Interviewer: The target is a FhuF 2Fe-2S C-terminal domain-containing protein from Frankiaceae, and the binder is a 91-residue minibinder.

Target sequence: MTVGEWVRGQVDDWRTTPRTVLDTAGRSRPNPAYAAAARAASSALRTLAGHLLIPLDQVGPCTTCHAYHHRYGAGGRPLCPTCHTAALARARRRYRRAA

Starting design: SLDGLGNMSPEELVKLFVNFLIGFLNIFFEVMEYSKSKEAKKVAKEADKEADKFLDKAPSLPLKELLKEMKKLMKKMMKAYMKIMKILQSQ

Folding the sequences together gives this model.
Amino acid sequence: MTVGEWVRGQVDDWRTTPRTVLDTAGRSRPNPAYAAAARAASSALRTLAGHLLIPLDQVGPCTTCHAYHHRYGAGGRPLCPTCHTAALARARRRYRRAA
Amino acid sequence: SLDGLGNMSPEELVKLFVNFLIGFLNIFFEVMEYSKSKEAKKVAKEADKEADKFLDKAPSLPLKELLKEMKKLMKKMMKAYMKIMKILQSQ
Repeated sequence: MTVGEWVRGQVDDWRTTPRTVLDTAGRSRPNPAYAAAARAASSALRTLAGHLLIPLDQVGPCTTCHAYHHRYGAGGRPLCPTCHTAALARARRRYRRAA
Repeated sequence: SLDGLGNMSPEELVKLFVNFLIGFLNIFFEVMEYSKSKEAKKVAKEADKEADKFLDKAPSLPLKELLKEMKKLMKKMMKAYMKIMKILQSQ
């Protein structure tokens, strides 16, 4: 296997492998196949965030499902759109019950 | 800047590059899926095509040429990302 074949294979594996699995509570968890790549990409993107004019703490994998993106949720942790929507719905339900 | 790159082995540089590329491709995928901006989506799509061109060539490149092409692609990915952010900030 050449280095170039390895590079292509890494990108193809990432593109075609599900990024998340569900735990017993129904919450999204990172697929172990992407865990190390997710951490390394998050570190690299955080290094670049200052050069790309986006807040450093809003770049990296979703803290719930570990999909890579540039966004943020409540409390400064990045969340993908799906997990961000779910977090907002939970917060709105808690607020309505307390009111 | 990317500090310490001059001290990295070719293997370490390749691993670092794969992580950068995956990060950018995820951002471009998110733009293509969720952005309301047709212009931002177009830039993301073209950047994704540039990555595909590189990936098609990569298996046939000797290491020295692979590293050279990786550097070129990274510049293209950064440029596309900054263009998308400029478009989205203007909307």

How does the design sit?

Designer: Binder helix 2 lies along the target's Trp6, Val7, Trp14, Ala40, Ala44 and Leu48. Helix 3 packs against target Arg8 and Val11, and its Asp48 and Asp52 form salt bridges with target Arg15. Helix 4 reaches target Val3, Ile54 and His70. These structures, and all the binding effects that follow, are plausible predictions rather than measurements.

Interviewer: What does E30D do in helix 2?

Designer: Predicted affinity is about the same. Binder Glu30 packs against target His69. The shorter Asp keeps that contact and adds a hydrogen bond to His69 and a salt bridge to target Arg19. Exposed polar bonds compete with water, which may explain the lack of benefit. The starting design remains the current lead.

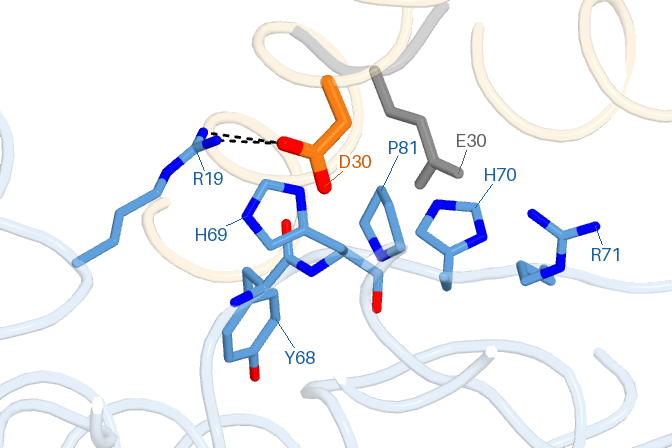
E30D near target Arg19 and His69, with the old side chain gray, the new one orange and target residues blue. In every panel, a dashed line is a polar contact in that particular model; only those that persist from model to model count as bonds in the text.

Interviewer: And G23A, on the same helix?

Designer: It leaves predicted affinity essentially unchanged. Binder Gly23 only grazes target Ala41 and Leu45, whereas alanine rests against Ala41. There seems to be room for a methyl group but little reward, and the mutation is not kept.

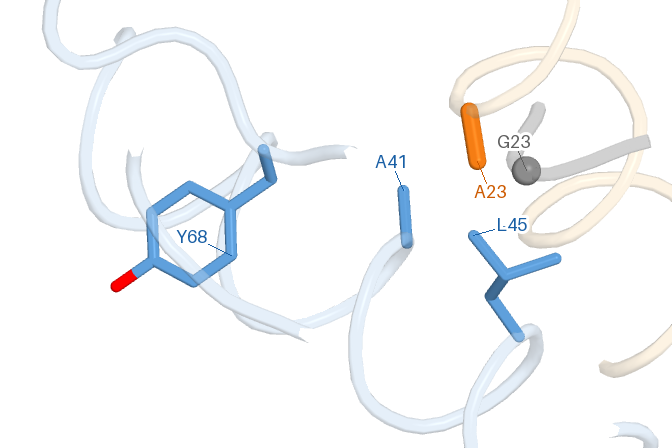
G23A beside target Ala41, Leu45 and Tyr68.

Interviewer: What about lengthening an amide with N26Q?

Designer: Predicted affinity holds level, so Asn stays. Binder Asn26 packs on target Trp14 and hydrogen-bonds to the backbone of target Tyr68. Gln keeps only the packing, suggesting that this hydrogen bond is dispensable.

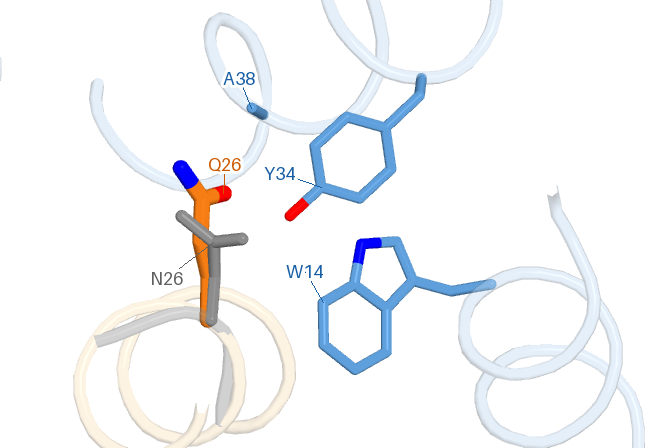
N26Q near target Trp14 and Tyr34, with the old binder laid onto the new pose.

Interviewer: How does F54Y fare in helix 3?

Designer: There is no real change in predicted affinity, and Phe stays. Binder Phe54 packs against target Val7, which the more polar Tyr hardly reaches. Elsewhere, binder Val18 gains target Trp6 and binder Asn26 bonds to target Arg19, while binder Pro59 loses its backbone hydrogen bond to target Thr2. These changes may cancel.

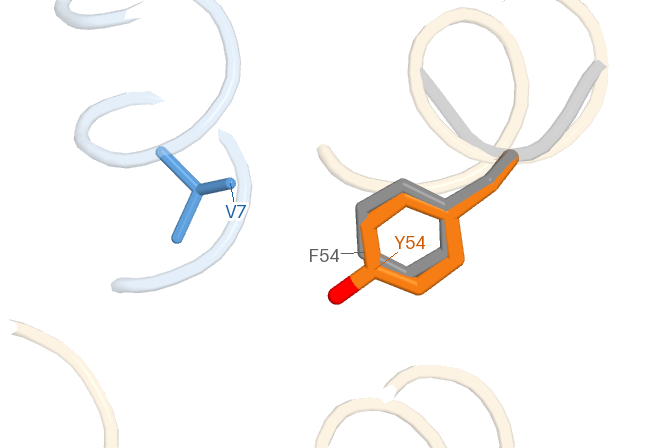
F54Y beside target Val7, with the old binder laid onto the new pose.

Interviewer: And removing a hydroxyl with Y81F, in helix 4?

Designer: Predicted affinity is much as before. Binder Tyr81 lies against target Ile54, while Phe only brushes target Val59. Binder Leu5 picks up target His51, and binder Leu55 lets go of target Arg8. The hydroxyl appears unnecessary here, but the current lead keeps it.

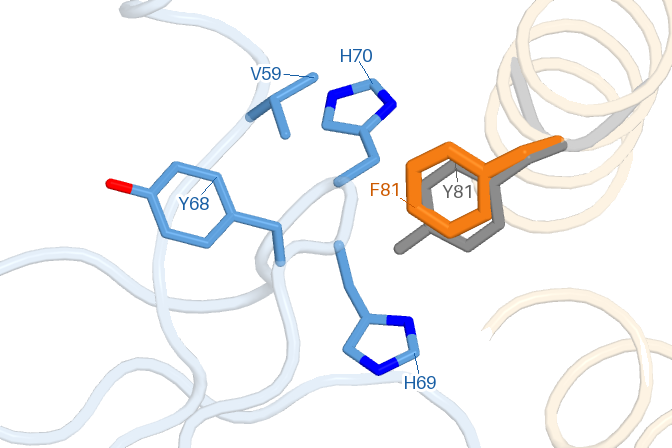
Y81F near target Val59, His69 and His70, with the old binder laid onto the new pose.

Interviewer: What happens with L2I, in the N-terminal loop?

Designer: The variant ties on predicted affinity and is set aside. Binder Leu2 skims target Leu48, and Ile makes no lasting contact, so the position looks peripheral. New contacts from binder Phe20 to target Leu52 and binder Asn26 to target Arg19 bring no net gain.

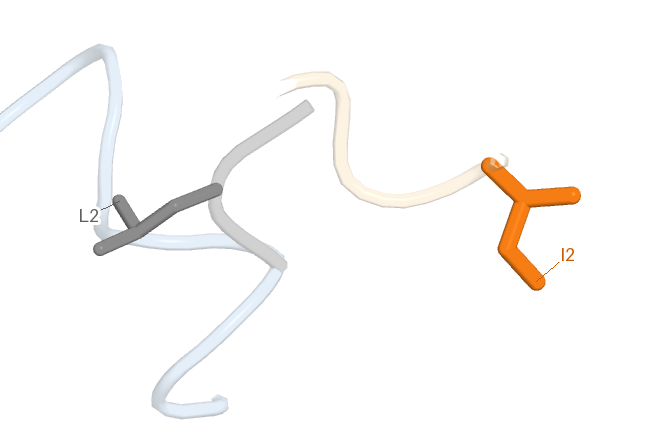
L2I, with the old binder laid onto the new pose and no target residue close enough to draw.

Interviewer: How about N19K, in helix 2?

Designer: Predicted affinity is higher, and this becomes the current lead. Both Asn and Lys at binder position 19 pack on target Ala40, but the pose shifts and binder Val18 gains target Trp6. Lysine favors helices more than asparagine does, and its long hydrocarbon stem may suit this alanine-rich surface. No new salt bridge appears.

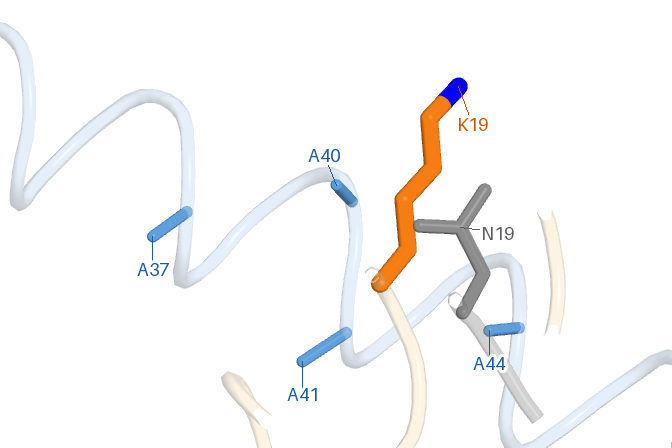
N19K beside target Ala37, Ala40, Ala41 and Ala44.

Interviewer: What does F17K+E30L do to that design?

Designer: It gives lower predicted affinity and is dropped. In the current lead, binder Phe17 lightly touches target Val7, and binder Glu30 no longer holds a steady contact. The variant cannot be placed reliably on the target. A charge replacing Phe17 might disturb hydrophobic packing, but the mutations cannot be separated.

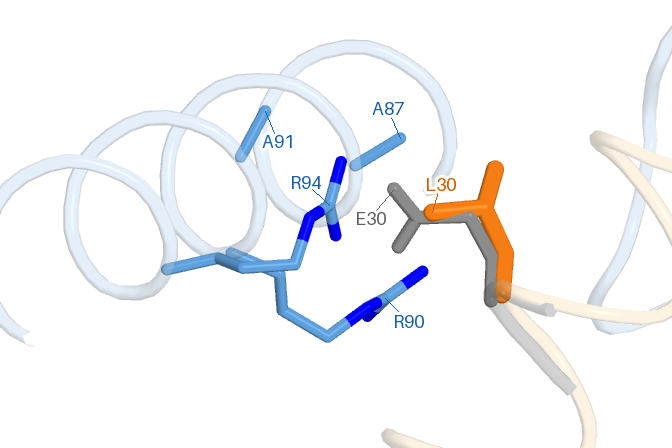
E30L near target Arg90 and Arg94, with the variant laid onto the earlier design's pose.

Interviewer: And Y34W+L66R, in helices 2 and 4?

Designer: Predicted affinity is far lower, so neither is kept. Binder Tyr34 has no stable contact in the current lead, while binder Leu66 packs on target Val3 and Gly4. The variant's binding mode is uncertain. Arginine seems ill suited to that nonpolar patch, though the bulkier Trp could also contribute.

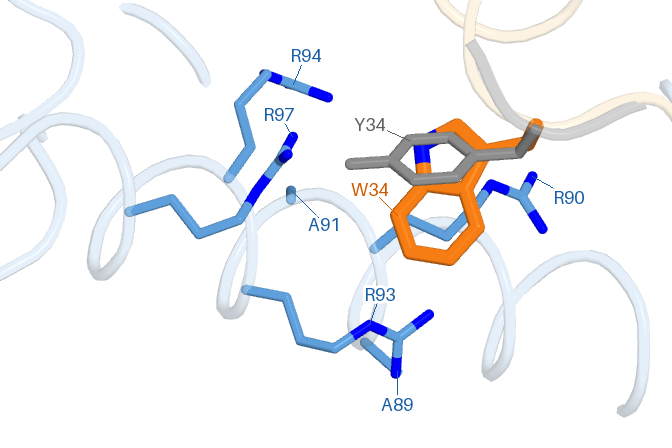
Y34W near target Arg90, Arg93 and Arg94, with the variant laid onto the earlier design's pose.

Interviewer: What comes of F24I+D56A?

Designer: Predicted affinity hardly moves, and the current lead stands. Binder Phe24 packs on target Leu45, and binder Asp56 grazes target Arg8. Neither smaller replacement holds a contact, but binder Leu16 gains target Leu48, perhaps compensating.

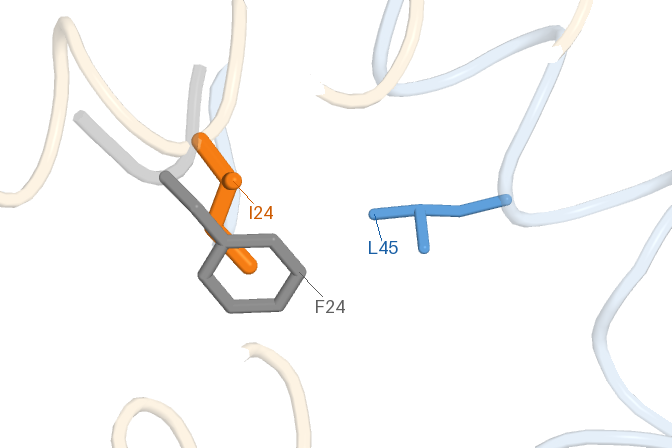
F24I beside target Leu45.

Interviewer: How does G23R+Q89A turn out?

Designer: This pair has much lower predicted affinity and is discarded. Binder Gly23 sits just by target Ala41, while binder Gln89 has no regular partner. No dependable pose emerges. A space that accepts alanine may be too tight for arginine, although Q89A's share is unknown.

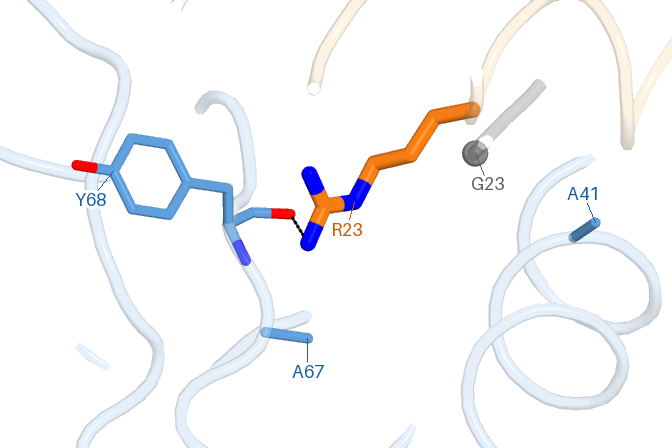
G23R near target Ala41, Ala67 and Tyr68.

Interviewer: What about L55F, in helix 3?

Designer: Predicted affinity ends up far lower, so Leu stays. Binder Leu55 packs against target Val11, and with Phe there is no trustworthy pose. This mutation acts alone, and I infer that the rigid ring fits poorly where leucine's branched tip rests.

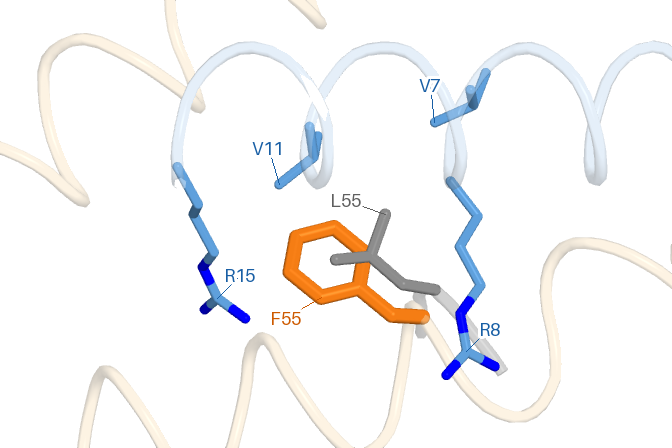
L55F among target Val7, Arg8, Val11 and Arg15.

Interviewer: And the combination D52N+L55F?

Designer: Against the current lead, predicted affinity is lower, and the pair is dropped. Neutral Asn cannot reproduce binder Asp52's salt bridge to target Arg15, and Phe again replaces the leucine on target Val11. The pose is uncertain. Since L55F alone does worse still, this does not show that D52N is harmful.

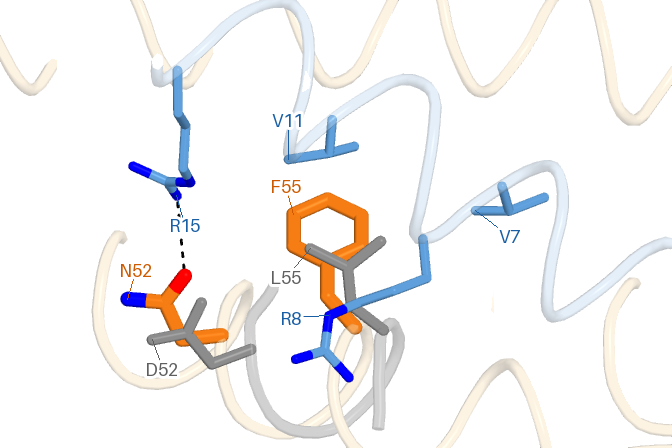
D52N+L55F near target Arg8, Val11 and Arg15.

Interviewer: What does L88K do, near the C-terminus?

Designer: Lower predicted affinity rules it out. Binder Leu88 has no persistent target contact, yet the Lys variant lacks a reliable pose. The contacts do not explain this result.

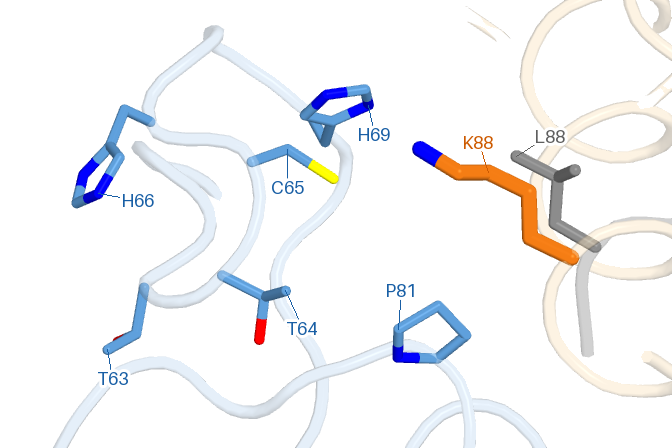
L88K near target His66, His69 and Pro81.

Interviewer: How does F20I compare?

Designer: The predicted affinities are similar, so the current lead stays. Binder Phe20 packs on target Leu45 and Leu48. Ile keeps both and adds target Ala44, while the pose shifts and binder Met70 reaches target Val7. This patch apparently does not require an aromatic ring.

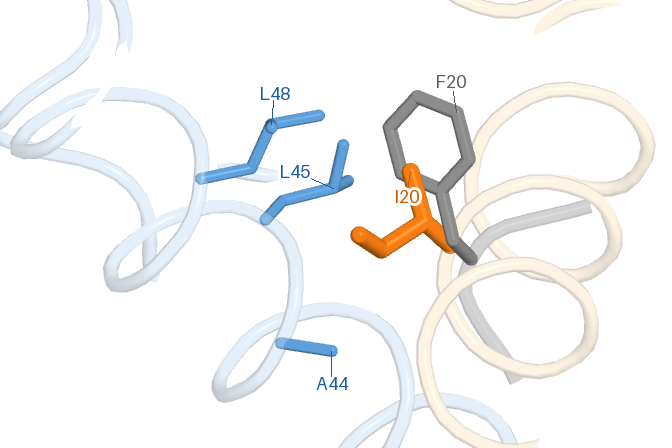
F20I against target Ala44, Leu45 and Leu48.

Interviewer: And E30I+L55M?

Designer: Predicted affinity is lower, and neither mutation is carried forward. Binder Glu30 has no steady contact to lose, while binder Leu55 sits on target Val11. The variant has no well-defined pose. Every replacement of Leu55 so far accompanies a decline, which suggests its shape matters, but E30I could contribute here.

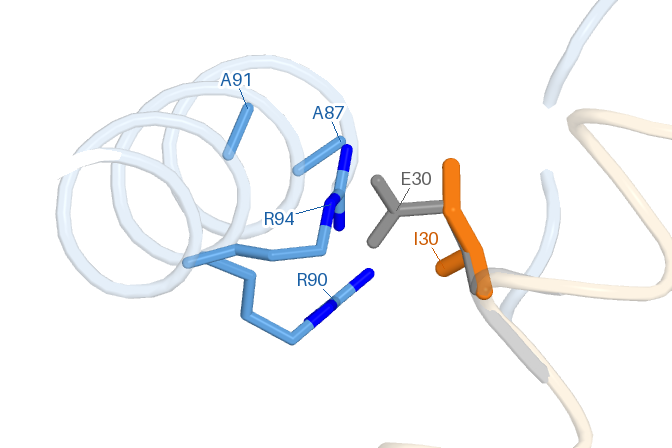
E30I near target Arg90 and Arg94, with the variant laid onto the earlier design's pose.

Interviewer: What happens with Y34N, in binder helix 2?

Designer: Predicted affinity is far higher, making this the current lead, with N19K retained. Neither side chain at binder position 34 holds a target contact, but the pose shifts. Binder Leu16 gains target Thr47 and Leu48, and binder Asn26 hydrogen-bonds to target Trp14. Binder Leu5 and Phe20 lose target Leu48, and the salt bridge from binder Asp48 to target Arg15 goes. The benefit seems indirect, perhaps from letting helix 2 settle differently.

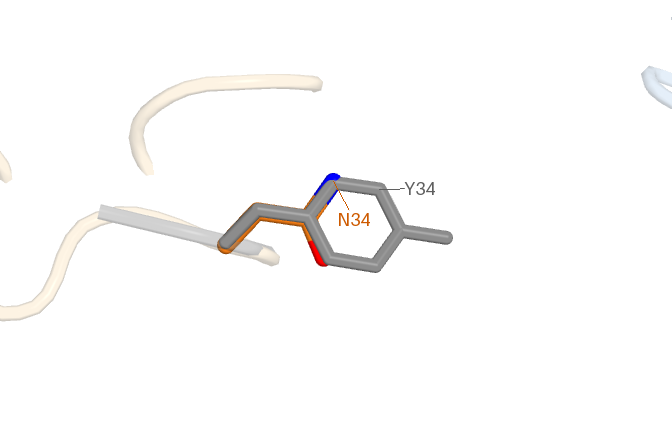
Y34N, with the old binder laid onto the new pose and no target residue close enough to draw.

Interviewer: What does shortening a side chain with L16A do?

Designer: It makes little difference to predicted affinity, and Leu stays. Binder Leu16 covers target Ala44, Thr47 and Leu48, while Ala keeps only Leu48. Binder Met8 takes over Thr47 and binder Phe20 regains Leu48, though binder Met78 loses target Leu45. Neighbors appear able to fill in.

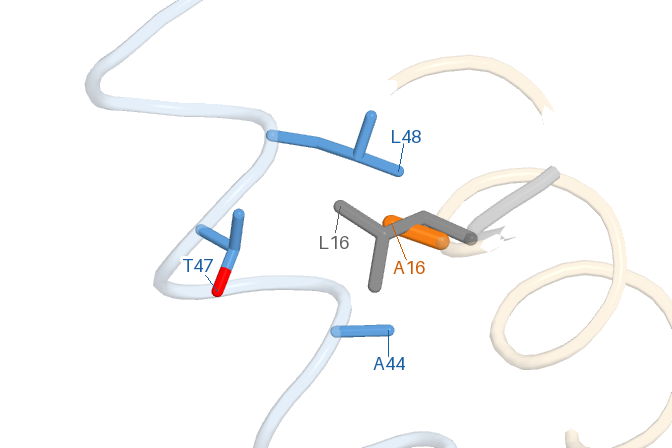
L16A beside target Ala44, Thr47 and Leu48.

Interviewer: And V14A+F20A, both in helix 2?

Designer: Together they give higher predicted affinity and become the current lead. Binder Val14 packs on target Val3 and Trp6, and Ala keeps only Trp6. At binder position 20, Ala meets target Leu45 as Phe does, while binder Met78 loses Leu45. Added contacts do not explain the gain. Alanine may stabilize the helix or ease crowding, but neither mutation can take sole credit.

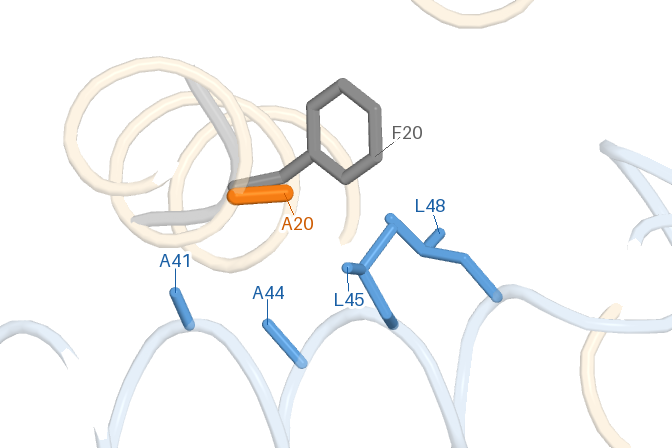
F20A near target Ala41, Ala44, Leu45 and Leu48, with the old binder laid onto the new pose.

Interviewer: Which design is best overall?

Designer: The one carrying V14A+N19K+F20A+Y34N. Its predicted affinity is far higher than the starting design's, and its interface is modelled with confidence.

Final design: SLDGLGNMSPEELAKLFVKALIGFLNIFFEVMENSKSKEAKKVAKEADKEADKFLDKAPSLPLKELLKEMKKLMKKMMKAYMKIMKILQSQ

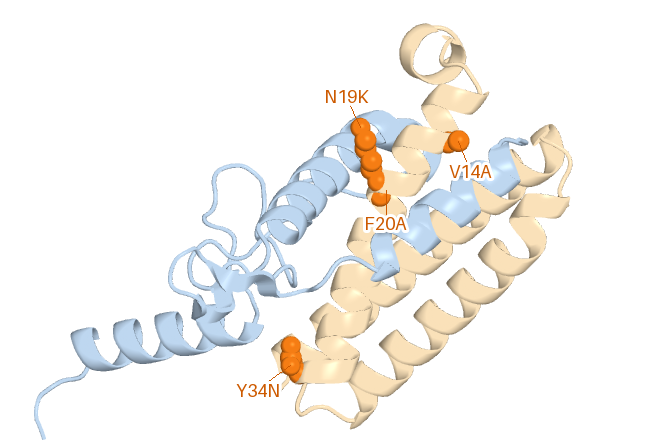
The final complex, with the target pale blue, the binder pale orange and side chains that differ from the start as orange spheres.

Interviewer: So what does this target want from a binder?

Designer: The predictions favor a largely nonpolar helix 2 face. Binder Ala14, Phe17, Val18 and Ile22 cover the target's Trp6, Val7 and Trp14, while binder Leu16, Ala20 and Phe24 meet its Ala44, Leu45 and Leu48. Lys is preferred to Asn at binder position 19, over target Ala40. Alanines at 14 and 20 are favored as a pair, and Asn is strongly preferred to Tyr at 34, despite making no steady contact.

On helices 3 and 4, the predictions favor keeping binder Leu55 against target Val11 and, less certainly, binder Leu66 against target Val3. Binder Asp52 and Asp56 pair with target Arg15 and Arg8, although neither is shown to be essential. Binder Met78, Tyr81, Met85 and Leu88 extend the interface across target Ile54, His70 and Pro81.

The clearest things to avoid are Phe at binder position 55 and Lys at 88. Large positive side chains at 17, 23 and 66 are also suspect, though they appear only in paired mutations. Extra contacts alone do not reliably raise predicted affinity, and the gains come with changes that seem to alter how helix 2 sits.